# Mutating a nanobody against D,D-heptose 1,7-bisphosphate phosphatase

Target, D,D-heptose 1,7-bisphosphate phosphatase from Ignavibacteria: MKPSSRALFLDRDGTINEEVHFLSSPNEVRLIPGSAKAIREARQHGYKVFIITNQSGIARGYLTEIDLHHVHKRLLHLLAEEEAFIDDIYYCPHHPEAGIPPLNTVCPCRKPKPGMLLKAQEEHGVDLSQSFVIGDRIIDIETGHNAGARSILVLTGYGTTERSQLETSPTAKPEYIAQNLLDAVRYILSLNHQTNRENP

Starting nanobody, numbered sequentially along its chain: QVQLQESGGGLVQPGGSLRLSCAASGSIGSLIAMGWYRQDPGKGRELVALITDDGRTIYAGSVKGRFTISRDNAKNTVYLEMSSLKPEDTAVYYCNAVLLSRYDDYADFWGQGTQVTVSS

Predicted starting complex, target first:
Amino acid sequence: MKPSSRALFLDRDGTINEEVHFLSSPNEVRLIPGSAKAIREARQHGYKVFIITNQSGIARGYLTEIDLHHVHKRLLHLLAEEEAFIDDIYYCPHHPEAGIPPLNTVCPCRKPKPGMLLKAQEEHGVDLSQSFVIGDRIIDIETGHNAGARSILVLTGYGTTERSQLETSPTAKPEYIAQNLLDAVRYILSLNHQTNRENP
Amino acid sequence: QVQLQESGGGLVQPGGSLRLSCAASGSIGSLIAMGWYRQDPGKGRELVALITDDGRTIYAGSVKGRFTISRDNAKNTVYLEMSSLKPEDTAVYYCNAVLLSRYDDYADFWGQGTQVTVSS
């Protein structure tokens, strides 16, 4: 049995950067205010930070993996300018119905399946039960729960629309609903002050 | 419940032009993008052109400079202007609409397809 790290698993679009649908060019990357500070604060408190993102635009032919690489380089550059760093980026290029072979396939990595989190656990020694998924969509909440992790909804991106749908949804409630990523991280860090006071 | 009605396909000589149209109706309040795919027999559908709700366009490399996608927001209709047509453009062309989906990133709806044939 080896030591395990706690982690934050962040959705990309609508959580870290502004949602522009099928983001395909570095020129389109805009950080949501406070995202870099949130990531920096989480890392300063011992959390590993990962990005998990469905990128069905690749299966759909809207962008290539090379385009995605350039988008991610720009995103990481903008974060690094504020001393915020990402431990790894996981993405799913597939879609079970839309797109062309070989990417129009059922896969283990597409949210709400937990495959990207399980891969991070294997590769980085993450303790998922002590980790959080943070995103602006119900699918992110479900991904966290499917992996045995905790979950937080942010109200940036699609979060306000998704929050309304939670009230009629038969499933998955986030542990906390945060105004933005910084608020989510500060909630998480406040739990450390409470020194694991648990309810049954 | 999105309905897509395509029109404008047909037979044309190399170098010719065609205009495809696709009107969307039904529950389209969460529509993110519309576009065109094409398919040869025995192959998957490949993107031809896409236009997003904010007007951004994406073209396949093989049609860039020859095809133009546009949108009439009042009619919820997209058009594909195809010029300088080549025999390689022969395919069934499918209209596609992409909507935001609660249980997936996006939901896709497809038209029934219209045949474009470029032959001398």

All structures and outcomes here were predicted by computation, and no binding was measured.

## 1. Ile32Thr

The CDR1 mutant Ile32Thr scored below the starting design, which remained the reference, the best design so far. Isoleucine had rested against His21 in a target loop, whereas threonine only grazed His21 and Phe22. The shorter, more polar side chain probably covered the histidine ring less well.

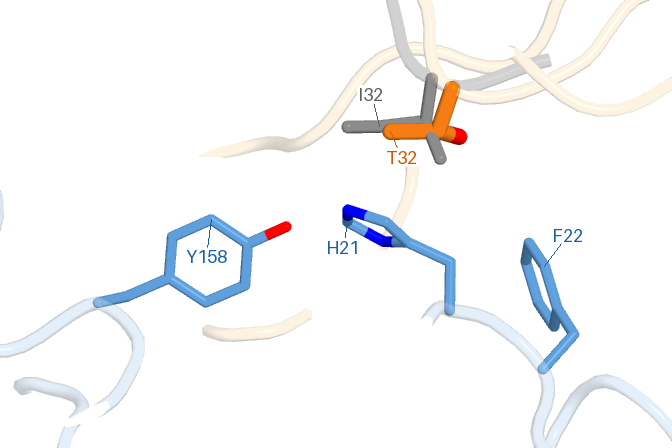
Ile32Thr near target His21 and Phe22, with the old side chain gray, the new one orange and target residues blue. Throughout, dashed lines are the polar contacts of just the one model drawn; the discussion ignores those that don't recur across predictions.

## 2. Ile32Ala, Leu100Phe and Tyr103Gln

Combining Ile32Ala in CDR1 with Leu100Phe and Tyr103Gln in CDR3 gave a mutant predicted to bind worse than the reference. Alanine lost the contact with target His21 and merely brushed Phe22. Phenylalanine kept leucine's contact with target Tyr158 and also reached His21, while position 103 stayed at the fringe of the interface. The loss could not be assigned to any one mutation.

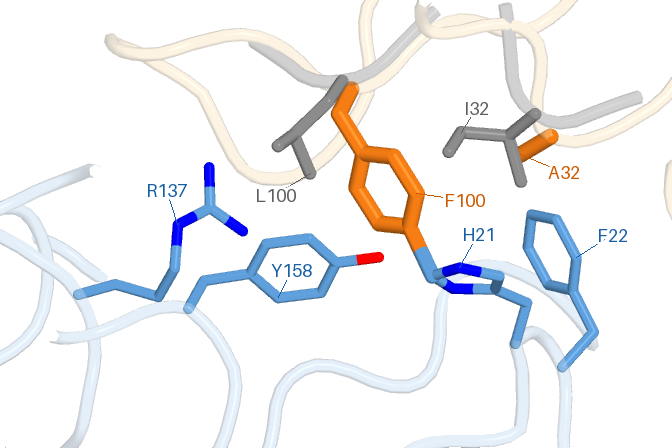
Leu100Phe and Ile32Ala near target His21, Phe22 and Tyr158.

## 3. Arg56Trp

Arg56Trp, in CDR2, scored below the reference. Arginine had hydrogen-bonded to the target backbone at Val20, His21 and Phe22 and formed a salt bridge with Glu28. The mutant could not be placed reliably on the target, plausibly because tryptophan lacks both the charge and the array of hydrogen-bond donors that this network used.

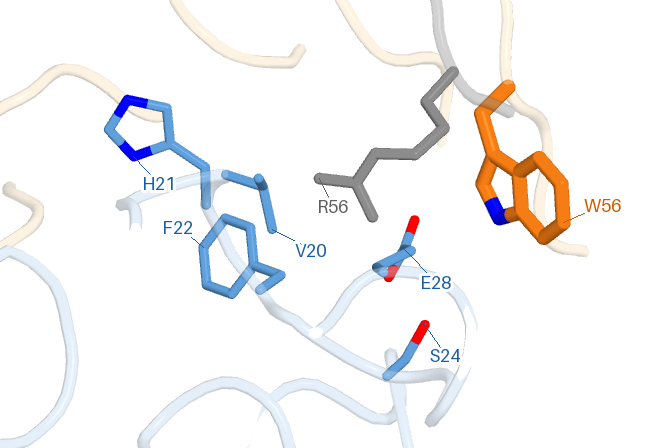
Arg56Trp beside target Val20, His21, Phe22 and Glu28.

## 4. Leu100Asp

With Leu100Asp in CDR3, the nanobody was predicted to bind worse. Aspartate still lay against target Tyr158 and added a salt bridge to Arg137, but framework Leu47 lost contact with target Gly61. The new ion pair apparently did not repay the cost of putting a charge where leucine had met an aromatic ring.

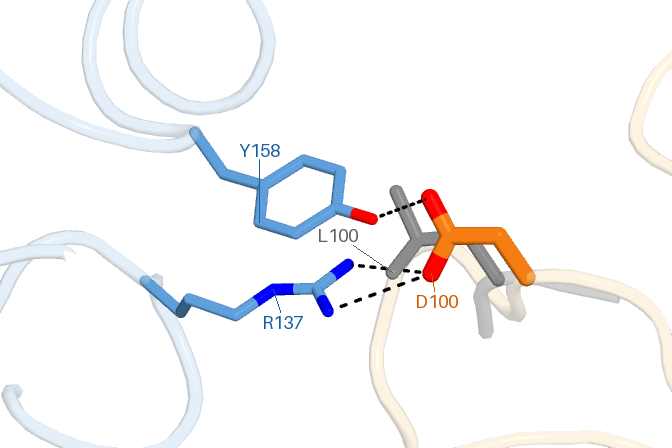
Leu100Asp beside target Arg137 and Tyr158.

## 5. Tyr106Arg

The CDR3 mutant Tyr106Arg scored far below the reference. Tyrosine had leaned against target Phe22, and with arginine no dependable binding arrangement emerged. Losing the aromatic pairing was a likely cause, perhaps aggravated by a positive charge near target Arg60.

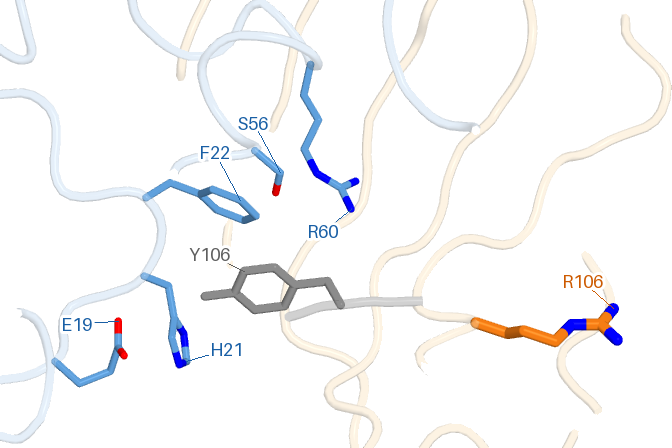
Tyr106Arg, laid onto the earlier design's pose, near target His21, Phe22 and Arg60.

## 6. Asp104Thr

Asp104Thr, in CDR3, scored far above the reference and replaced it. Aspartate's salt bridge to target Arg110 gave way to light contacts with Arg110, Lys111, Pro112, Arg137 and Ile139. The gains appeared elsewhere: nanobody Tyr37 met target Ala98, nanobody Val98 met target Arg60, and nanobody Arg45 formed a backbone-to-backbone hydrogen bond with target Gly99. The neutral residue may have let the nanobody settle more closely, although its own contacts did not explain so large a gain.

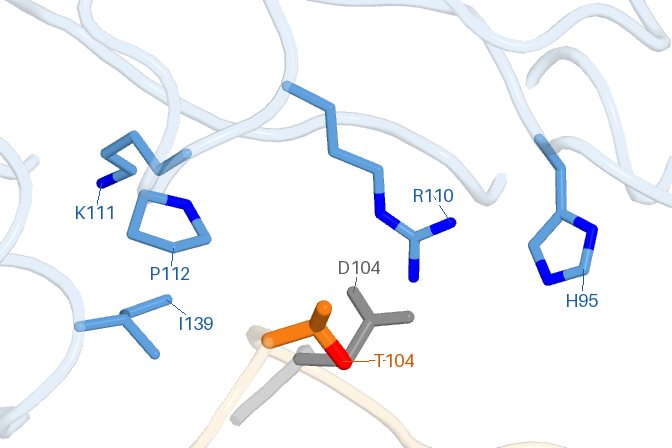
Asp104Thr near target Arg110, Lys111, Pro112 and Ile139.

## 7. Tyr106Gln

The Tyr106Gln mutant was predicted to bind far worse than the new reference. Glutamine kept the contact with target Phe22 and hydrogen-bonded to Ser56 and Arg60, but tyrosine's backbone hydrogen bond to Arg110 was gone. Despite new polar contacts from nanobody Asp53, Thr104 and Asp105, framework Tyr37, Arg45 and Trp110 lost their links to the target loop at Glu97, Ala98 and Gly99. The aromatic ring may therefore have helped to seat the whole nanobody.

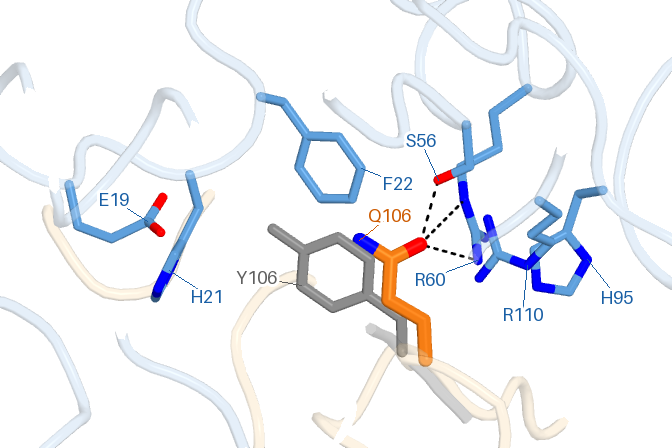
Tyr106Gln among target Phe22, Ser56, Arg60 and Arg110.

## 8. Arg56Phe, Val98Ala and Asp105Lys

Arg56Phe in CDR2, with Val98Ala and Asp105Lys in CDR3, scored far below the reference. The predicted complex was too uncertain to read. Arginine had bonded to the backbone of target His21, valine had touched Arg60, and aspartate had contacted Asn54, Arg110 and Arg137. Lysine would be expected to repel those arginines, but any of the three mutations could have contributed.

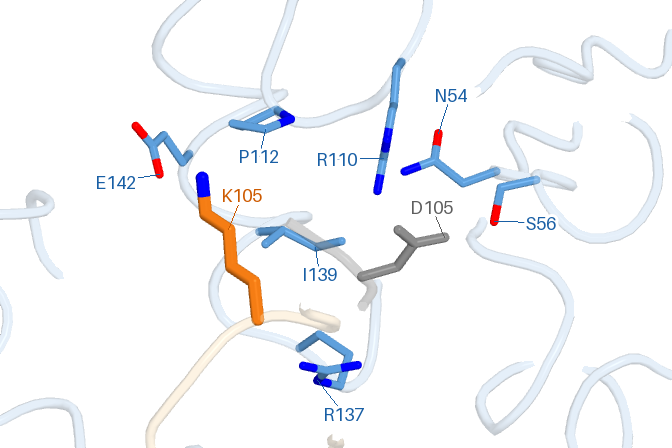
Asp105Lys, laid onto the earlier design's pose, near target Asn54, Arg110 and Arg137.

## 9. Ile32Gly

Ile32Gly left the nanobody scoring far below the reference. No trustworthy complex was obtained. Glycine removed the side chain that had covered target His21 and may also have loosened CDR1. As with threonine, the result suggested a need for nonpolar bulk here.

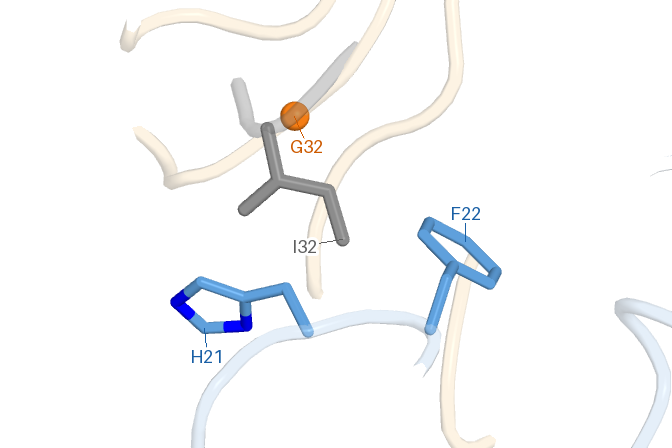
Ile32Gly beside target His21 and Phe22.

## 10. Leu100Trp

Far worse binding was predicted for Leu100Trp. Tryptophan extended leucine's contact with target Tyr158 to His21 and Arg137, and nanobody Thr104, Asp105 and Tyr106 also gained interactions. These contacts did not account for the decline. Together with the aspartate mutant, the result suggested that a moderately sized nonpolar side chain suited this position.

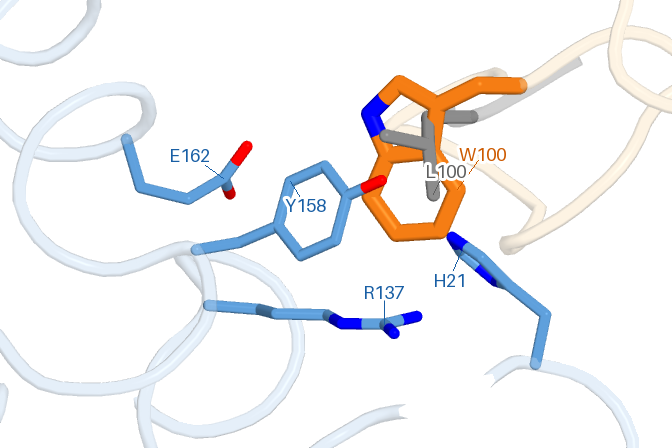
Leu100Trp among target His21, Arg137 and Tyr158.

## 11. Asp105Ser

The CDR3 mutant Asp105Ser scored far below the reference. Aspartate had sat against target Asn54, paired with Arg110 and hydrogen-bonded through its backbone to Arg137. Serine only skimmed Asn54, Arg137 and Ile139, and a new contact between nanobody Tyr106 and target His21 did not compensate. Unlike its neighbor at 104, this carboxylate seemed important for engaging the positively charged site.

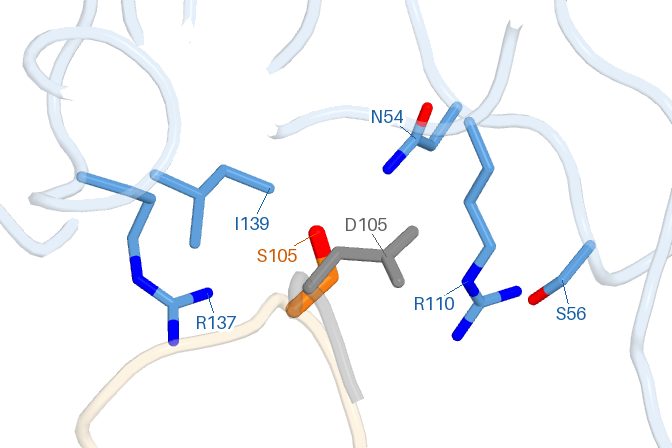
Asp105Ser near target Asn54, Arg110, Arg137 and Ile139.

## 12. Leu50Asp, Asp53Val and Ser101Gly

A mutant carrying Leu50Asp and Asp53Val in CDR2 and Ser101Gly in CDR3 was predicted to bind better and became the reference. Asp50 retained leucine's contact with target Tyr62 and added a hydrogen bond to it. Position 53 had no persistent target contact before or after, and Gly101 preserved serine's backbone hydrogen bond to target Arg137. The new bond to Tyr62 was a plausible contributor, but no mutation was tested alone.

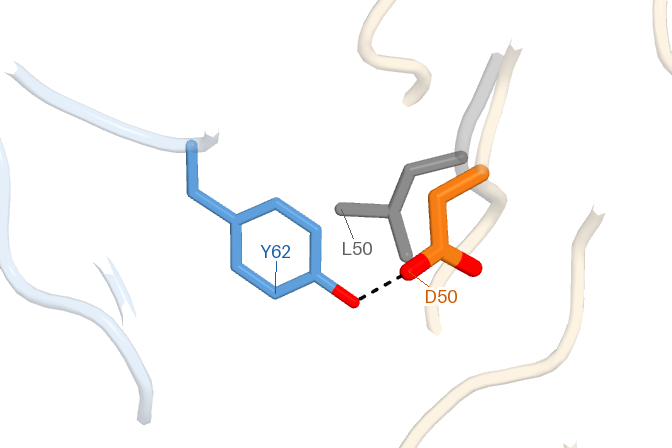
Leu50Asp beside target Tyr62.

## 13. Thr52Leu

Thr52Leu, in CDR2, scored above the reference and was carried forward. Threonine had made no lasting contact with the target, whereas leucine just reached His21 and Phe22. Nanobody Arg56 also regained the salt bridge to target Glu28 seen in the starting design. The longer nonpolar side chain may have steadied CDR2 against this target loop.

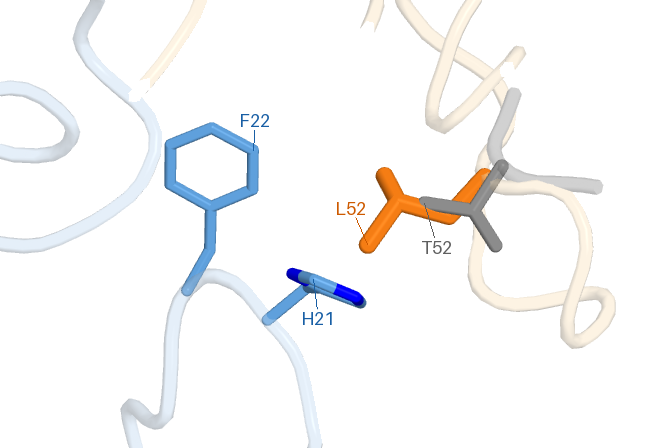
Thr52Leu near target His21 and Phe22.

## 14. Ile32Glu, Asp54Glu and Val98Leu

Together, Ile32Glu in CDR1, Asp54Glu in CDR2 and Val98Leu in CDR3 scored far below the reference. Glu32 exchanged nonpolar contact with target His21 for a hydrogen bond, Glu54 lost aspartate's faint contact with Val20, and Leu98 met Phe22 and Arg60 as valine had.

Elsewhere, nanobody Glu46 reached target Ile100, and nanobody Thr104 traded its hydrogen bond to Arg110 for one to Arg137. Nanobody Tyr37 and Arg56 lost their bonds to the target backbone at Arg60 and Val20, respectively. Earlier results cast suspicion on replacing Ile32, but this mutant did not isolate it.

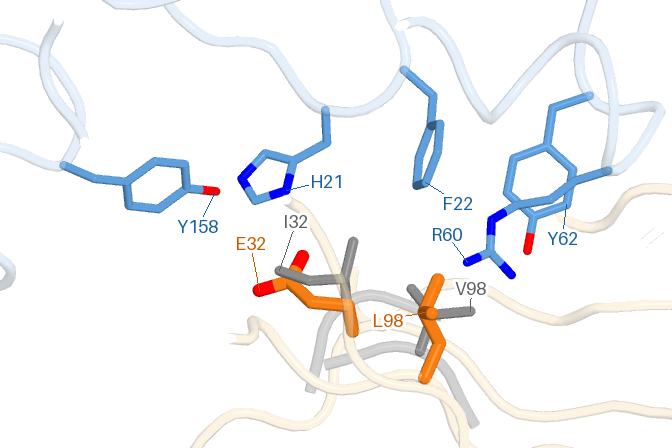
Val98Leu and Ile32Glu near target His21, Phe22 and Arg60.

## 15. Tyr106Pro

Tyr106Pro was predicted to bind far worse than the reference. By this stage tyrosine lay against target His21 and Phe22 and hydrogen-bonded to His21. The proline mutant could not be positioned with confidence. Like arginine and glutamine, proline removed the aromatic ring, and it may also have distorted the CDR3 backbone.

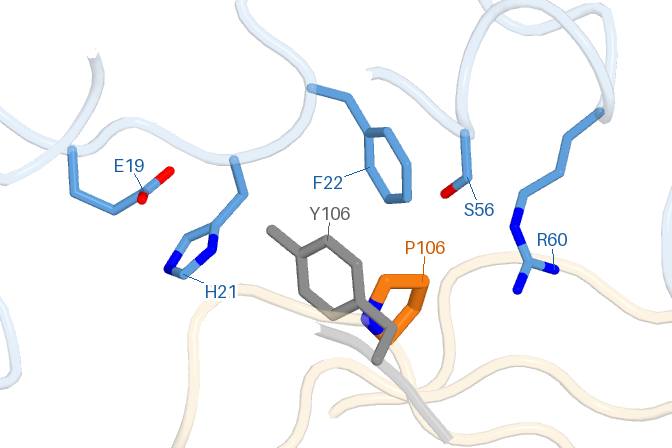
Tyr106Pro, laid onto the earlier design's pose, near target His21 and Phe22.

## The final design and what the target favors

The best design was mutant 13, which carried Leu50Asp, Thr52Leu, Asp53Val, Ser101Gly and Asp104Thr. It scored far above the starting nanobody, and its interface was predicted with confidence.

Final sequence: QVQLQESGGGLVQPGGSLRLSCAASGSIGSLIAMGWYRQDPGKGRELVADILVDGRTIYAGSVKGRFTISRDNAKNTVYLEMSSLKPEDTAVYYCNAVLLGRYTDYADFWGQGTQVTVSS

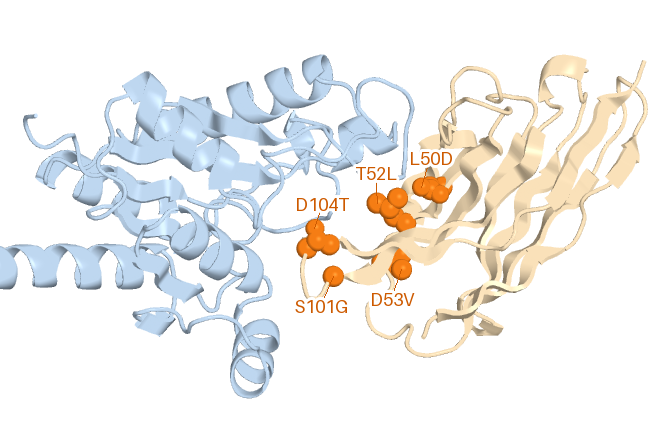
The final complex, with the target pale blue, the nanobody pale orange and side chains that differ from the start as orange spheres.

Around target His21 and Phe22, the predictions favored nonpolar and aromatic cover from nanobody Ile32 and Tyr106, with Leu52 at the edge. Nanobody Arg56 suited the same loop by bonding to its backbone and pairing with target Glu28. Near target Arg110, they favored aspartate at nanobody position 105 but neutral threonine at 104. Leucine at 100 was preferred against target Tyr158, and aspartate at 50 was accommodated beside target Tyr62, although its separate benefit was not established.

Other modelled contacts were never tested individually. Nanobody Leu47 and Ile58 flanked target Tyr62, nanobody Val98 and Asp108 engaged target Arg60, and framework Tyr37, Arg45 and Trp110 held the target loop from Glu97 to Gly99.

The predictions argued against shrinking Ile32, replacing the ring of Tyr106, removing the charge of Arg56 or Asp105, and putting an acidic or very bulky residue at 100. Extra contacts alone were a poor guide, since several mutants gained hydrogen bonds or salt bridges and were still predicted to bind worse.